# Nanobody swaps against a UPF0225 protein

The target is the UPF0225 protein from Oceanospirillaceae, possibly a single domain of it.

Target sequence: MIKAQPLSNIPKSSEPCPCGSNKAYSLCCAPYINGTKPATTAKALMKSRYTAYFIKDEHYLFNTWHPSSRPARLDLAKDQTQWQQLKILNTKRGKVTDKKGWVSFAAFYLDEQGNPGVLKEESMFVREAGCWLYHSGTFID

Starting nanobody, numbered sequentially along the chain: QVQLVETGGGLVQPGGSLRLSCTASGFISISKPTTWYRQAPGKQRELVAVIRIAFGFINYTDSVRGRFTISRDNTKNMVYLQMNSLKPEDTAVYYCNVENNNSWGQGTQVTVSS

Predicted complex (target, then binder):
């Protein structure tokens, strides 16, 4: 059976991007997710990956995950996490010319019972062949 | 509440390997960490390894880092612990659980002895 993404999560092109930039989706994360341009900083990659979790785009998540740390499978279609907000807390390196970058963030969500939650992480990113990839993360609190 | 069944334990010699499996009775959200714990006789249960699918988080207690590998197959509701280079101090009953879950499984015994 072909796995369908929930259509209610995908923003219209003119709607605000889920990443919290206040830009239209079509002018913010959509070009990264649809593959028309690469994320040039670790921060941009982090925001686009959050949006991919929001819209349940497994393909983008796998393609932007470093092969050495990538999980074998996700099953986002069954997941009922309702992502609410992303806040970028800090960045360390991860600029256009860097080879590594760190982005600390808080991702706010509602669980399957509607209870609020937040996860905070510092994610490490590596740049290979001009493209940023997510590598790994640690809890922060 | 999710029911958890641990399997794969056994008796091994030092330096040996075992792979533990944890089967959950239902789907575990990508936002919820799943954790392997262990408890040796007369000791408190301690965290061994944790994995959260959302945003790719994995961590280990220092005594097993580099020897144990946690993984999770969400399509099968399974969590695994690959244990290599086993030592006598790894002898314990191993349990898995999910964040905010009140039910514990029976655990699986790992015994490392010559």

All structures and binding outcomes here are computed predictions, and none comes from an assay.

Round 1. Is binding worse or better with Arg52Tyr in the binder's CDR2? Prediction: much worse. Arg52 packs against the target's Leu119 and forms a salt bridge with its Glu121, whereas the tyrosine variant finds no reliable pose. Losing the charge pair probably hurts, and a rigid ring may fit poorly where a flexible chain lay. The starting design remains the template.

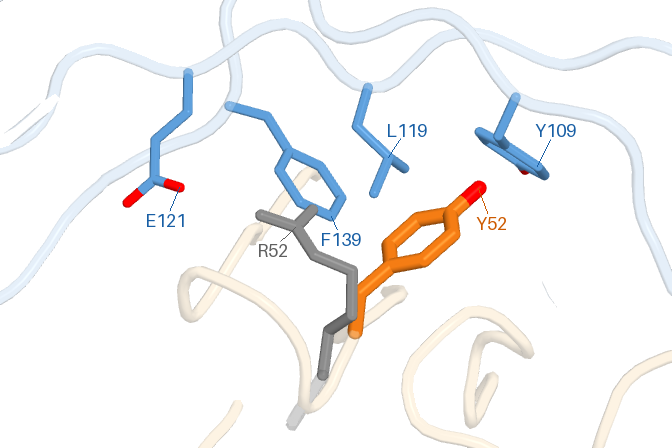
Arg52Tyr near the target's Leu119, Glu121 and Phe139, with the old side chain gray, the new one orange and target residues blue. These views use one predicted model apiece and draw its polar contacts as dashes; the discussion ignores those that don't recur across predictions.

Round 2. How does Phe57Leu, in CDR2, change binding? Prediction: it boosts binding. Phe57 lies against the target's Gly137, Thr138 and Phe139. Leucine keeps the latter two and reaches Glu121, while the binder's Val50 now meets Phe139. A smaller hydrophobic group may let the loop settle more closely on these strands. This variant becomes the template.

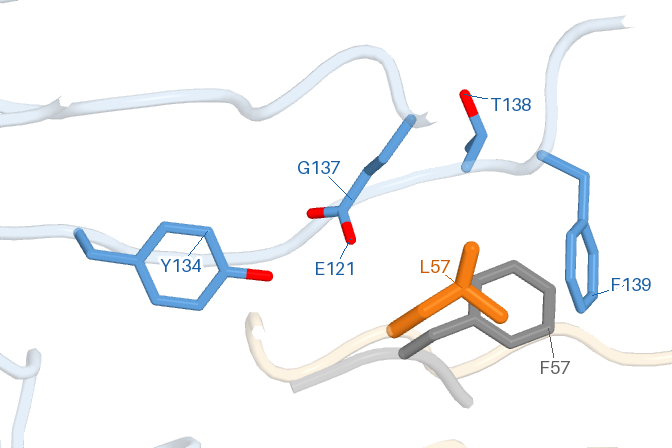
Phe57Leu with the target's Glu121, Gly137, Thr138 and Phe139.

Round 3. Suppose only variants that improve binding are worth making. Does Gly56Asn, in CDR2, qualify? Prediction: it doesn't; binding falls sharply. The backbone of Gly56 hydrogen-bonds to the target's Tyr134, and with asparagine the nanobody cannot be placed with confidence. Glycine takes little room and bends in ways other residues resist, either of which could matter here. The template stands.

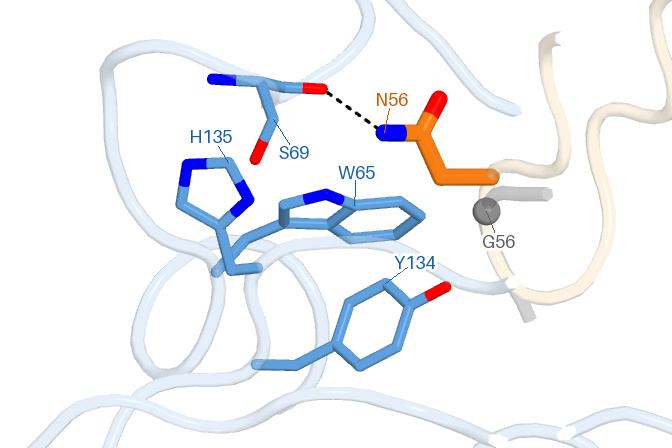
Gly56Asn with the target's Trp65, Ser69, Tyr134 and His135.

Round 4. Does Phe27Asp + Arg52Asn weaken or strengthen binding? Prediction: it weakens binding greatly. In the template, Phe27 of CDR1 rests on the target's Lys78 and Asp79, and Arg52 pairs with the target's Glu121. The variant has no dependable pose. It gives up both a packing ring and a positive charge, so the loss cannot be assigned to either swap. Neither is kept.

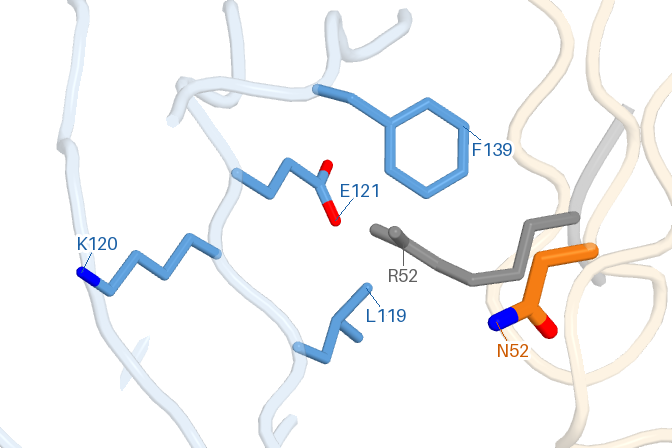
Arg52Asn with the target's Leu119, Lys120, Glu121 and Phe139.

Round 5. What does Ile53Leu, in CDR2, do to binding? Prediction: it strengthens binding. Ile53 only grazes the target's Tyr53, Trp65 and Leu74, while leucine packs properly against Leu74. The two side chains are the same size, but leucine branches farther from the backbone, which seems to bring its hydrophobic end within reach. Leu53 joins the template.

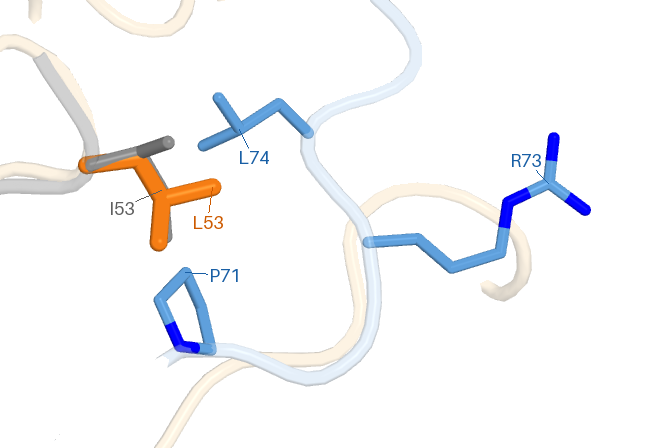
Ile53Leu with the target's Pro71, Arg73 and Leu74.

Round 6. Would Ser29Glu + Lys32Gly, both in CDR1, earn a place on a budget reserved for tighter binders? Prediction: no; binding drops steeply. Ser29 hydrogen-bonds to the target's Asp79 and Thr81, and Lys32 has no consistent partner. After the swaps, no convincing pose emerges. Glutamate could repel Asp79 and glycine could loosen the loop, but these effects are not separated. The template is unchanged.

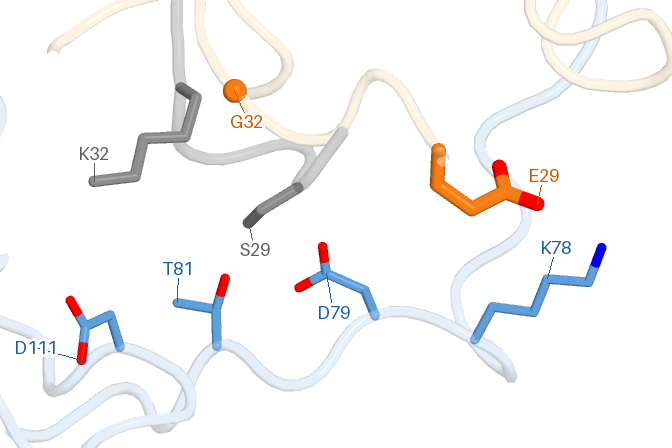
Ser29Glu + Lys32Gly laid onto the earlier design's pose, with the target's Lys78, Asp79, Thr81 and Asp111.

Round 7. Is binding worse or better with Phe55Ile, in CDR2? Prediction: far worse. Phe55 sits among the target's Met46, Tyr50, Tyr53, Trp83, Phe105, Ala107 and Leu119, and its backbone hydrogen-bonds to Tyr53 and Tyr134. Isoleucine preserves those bonds but packs only on Tyr53, Trp83 and Phe105, apparently leaving this hydrophobic pocket underfilled. The binder's Ser31 also loses its hydrogen bond to the target's Thr81, although Pro33 gains contact with the target's Phe139. Phe55 stays.

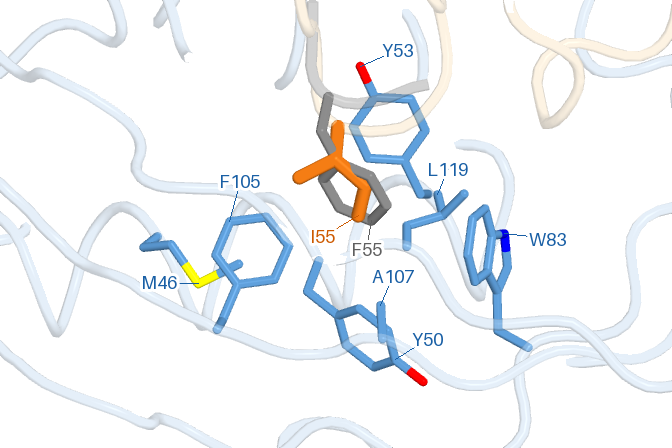
Phe55Ile among the target's Met46, Tyr50, Tyr53, Trp83, Phe105, Ala107 and Leu119.

Round 8. How does Phe55Leu affect binding? Prediction: it erodes binding. Leucine holds on to the target's Tyr50, Tyr53, Trp83, Phe105 and Leu119, but loses Met46, Ala107 and the backbone bond to Tyr134. It reaches more of the pocket than isoleucine, which may explain the milder penalty. Hydrophobicity alone seems insufficient without the ring's size and flat shape. The template keeps Phe55.

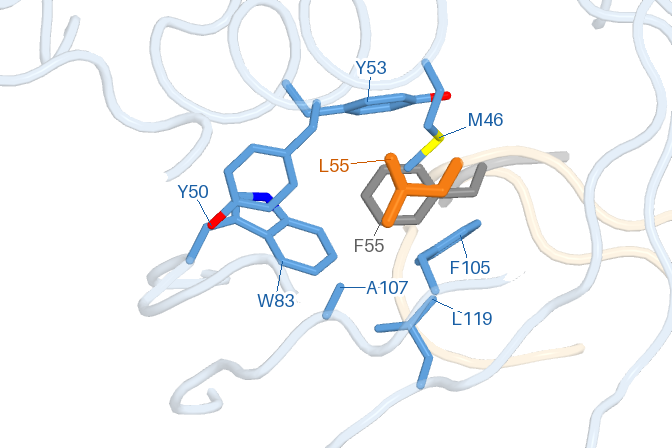
Phe55Leu among the target's Met46, Tyr50, Tyr53, Trp83, Phe105, Ala107 and Leu119.

Round 9. If improved binding is the requirement, does Arg52Ala qualify? Prediction: it doesn't; binding goes down. Alanine touches the target's Phe139 but gives up Leu119 and the salt bridge to Glu121. The binder's Ser31 and Pro33 gain packing on the target's Thr81 and Phe139, respectively, and Lys32 pairs with the target's Asp111, yet these do not compensate. Since alanine also removes the charge, tyrosine's larger penalty probably involves its bulk as well. Arg52 is retained.

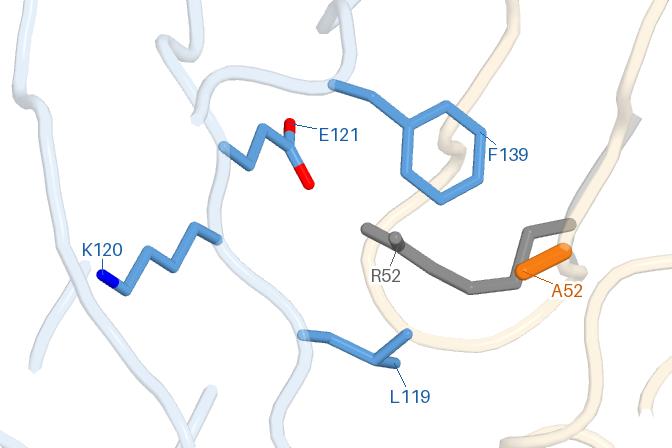
Arg52Ala with the target's Leu119, Lys120, Glu121 and Phe139.

Round 10. Does Gly56Ser make binding worse or better? Prediction: worse. Serine keeps the backbone bond to the target's Tyr134, adds another to Glu121 and touches Gly137, while the binder's framework Thr75 loses contact with the target's Asp75. The local contacts do not explain the decline. Together with the asparagine result, it suggests that even a small side chain strains this spot. Gly56 remains.

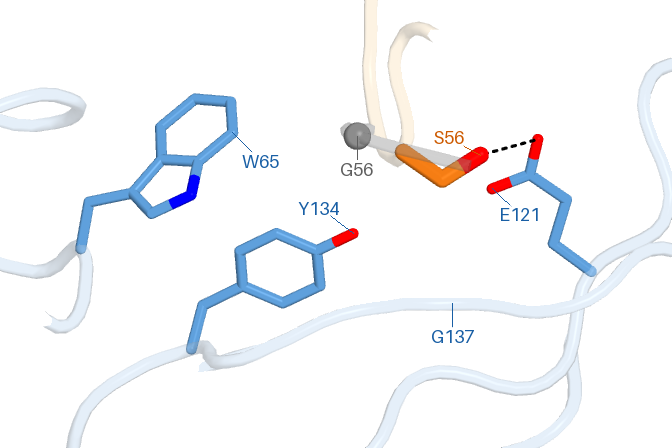
Gly56Ser with the target's Trp65, Glu121, Tyr134 and Gly137.

Round 11. What effect does Ser31Ile + Leu57Pro have on binding? Prediction: it boosts binding. In CDR1, Ser31 hydrogen-bonds to the target's Thr81 and touches Tyr109; isoleucine trades that bond for packing across Thr81, Trp83, Tyr109 and Leu119. Proline lies where leucine did, on the target's Glu121, Gly137, Thr138 and Phe139. The binder's Ile58 gains a backbone-to-backbone hydrogen bond with Gly137, and its Arg52 and Asn59 now meet Phe139. Broader hydrophobic contact and a stiffer CDR2 could both contribute, so neither swap gets sole credit. Both enter the template.

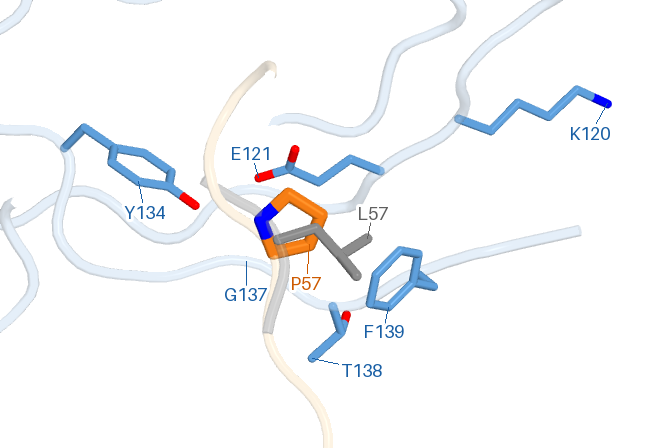
Leu57Pro with the target's Glu121, Tyr134, Gly137, Thr138 and Phe139.

Round 12. Is Pro57Asp worth making if only better binders count? Prediction: no; binding declines. Aspartate loses the target's Gly137 and Thr138 and places a negative charge beside its Glu121. The binder's Arg52 no longer forms its salt bridge, and Ile31 and Phe55 lose the target's Leu119 and Met46, respectively. Charge repulsion plausibly unsettles the surrounding interface. Pro57 stays.

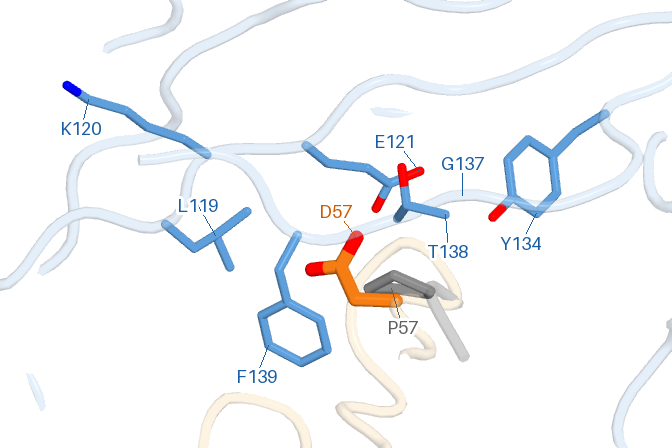
Pro57Asp with the target's Leu119, Glu121, Gly137, Thr138 and Phe139.

Round 13. Is binding worse or better with Ile31Val? Prediction: neither; it is about the same. Valine packs on the target's Thr81, Trp83, Tyr109 and Leu119, just as isoleucine does. A branched hydrophobic side chain seems to serve here with or without the extra carbon. The template keeps Ile31.

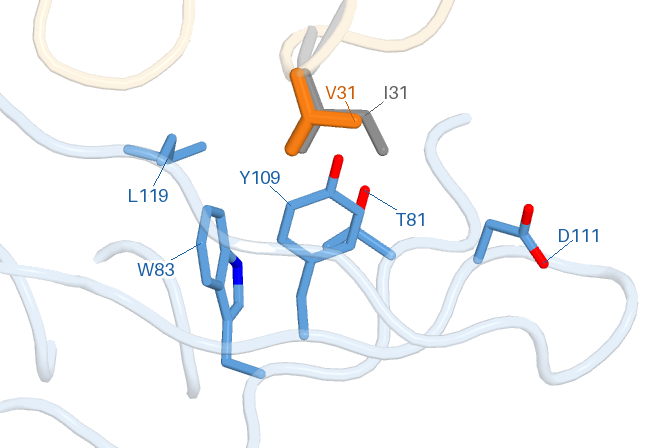
Ile31Val with the target's Thr81, Trp83, Tyr109 and Leu119.

Round 14. How does Leu53Ile change binding? Prediction: it erodes binding. Firm packing on the target's Leu74 gives way to glancing contact with its Tyr53, Trp65 and Leu74, and the binder's framework Asn74 also stops packing on Leu74. The binder's Pro33 gains contact with the target's Phe139, and Asn59 hydrogen-bonds to that residue's backbone, without making up the difference. This mirrors round 5 and again points to leucine's shape. Leu53 is retained.

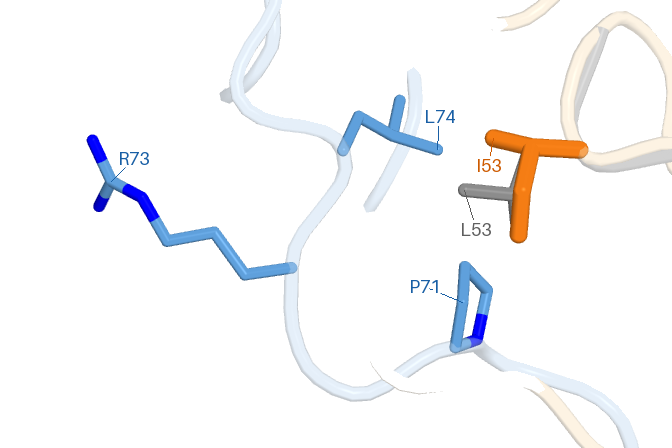
Leu53Ile with the target's Pro71, Arg73 and Leu74.

Round 15. On the current template, does Phe55Ile qualify as an improvement? Prediction: it doesn't; binding falls a long way. With phenylalanine gone from the target's aromatic pocket, the nanobody has no trustworthy pose. The swaps adopted since round 7 apparently cannot stand in for this anchor. The template is unchanged.

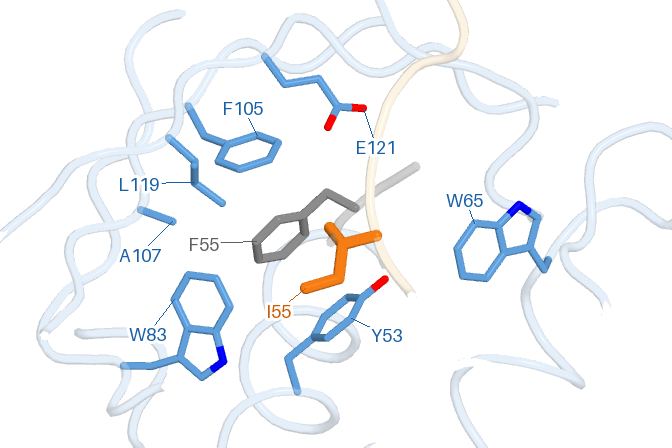
Phe55Ile laid onto the earlier design's pose, with the target's Tyr53, Trp83, Phe105, Ala107 and Leu119.

Round 16. Does Pro57Met weaken or strengthen binding? Prediction: it weakens binding. Methionine keeps the target's Phe139 but loses Glu121, Gly137 and Thr138. The binder's Val50 and Arg52 come away from Phe139, and Ile58 loses its backbone bond to Gly137. Because methionine is uncharged, proline's advantage over it probably lies in compactness or backbone restraint. Pro57 stays.

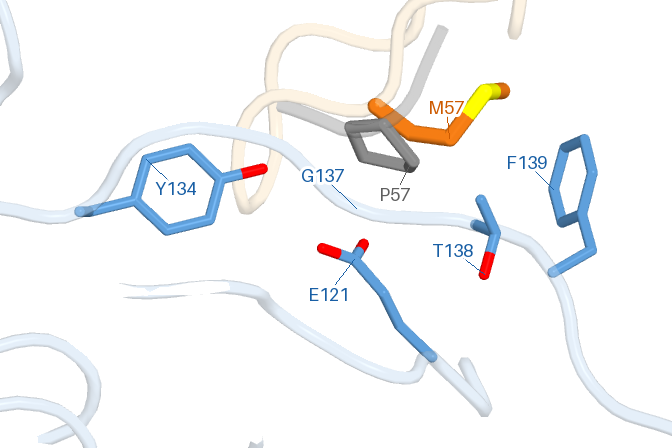
Pro57Met with the target's Glu121, Gly137, Thr138 and Phe139.

The best design is the template from round 11, carrying Ser31Ile + Ile53Leu + Phe57Pro. It is predicted to bind far better than the starting nanobody, with a confidently modelled interface.

Final sequence: QVQLVETGGGLVQPGGSLRLSCTASGFISIIKPTTWYRQAPGKQRELVAVIRLAFGPINYTDSVRGRFTISRDNTKNMVYLQMNSLKPEDTAVYYCNVENNNSWGQGTQVTVSS

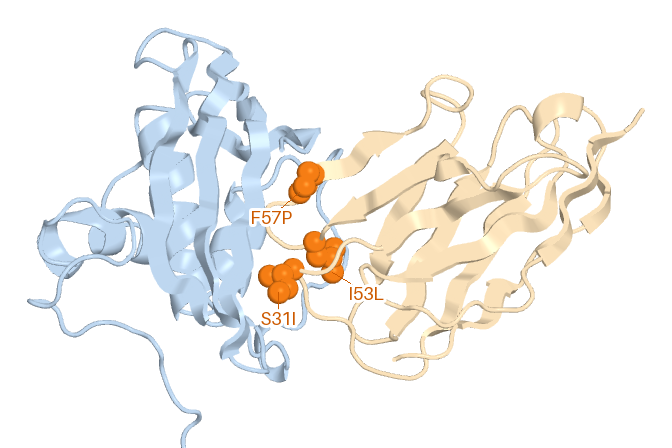
The whole final complex, with the target pale blue, the binder pale orange and side chains that differ from the start shown as orange spheres.

For this target, the predictions favor a binder anchored through CDR2. Phenylalanine at binder position 55 fills the pocket around the target's Tyr50, Tyr53, Trp83 and Phe105, with glycine preferred next door at 56. Arginine at 52 supplies a positive partner for the target's Glu121, and leucine at 53 reaches the target's Leu74. At 57, compact proline fits against the target's Gly137 to Phe139, though its gain over leucine is seen only alongside Ser31Ile.

In CDR1, isoleucine and valine at 31 are predicted to serve about equally against the target's Trp83 and Tyr109. Phe27, Ser29 and Ile30 engage the region around the target's Asp79, but none is tested alone. The predictions argue against isoleucine or leucine at binder position 55, adding a side chain at 56, giving up arginine at 52, isoleucine at 53, and an acidic or long, flexible side chain at 57.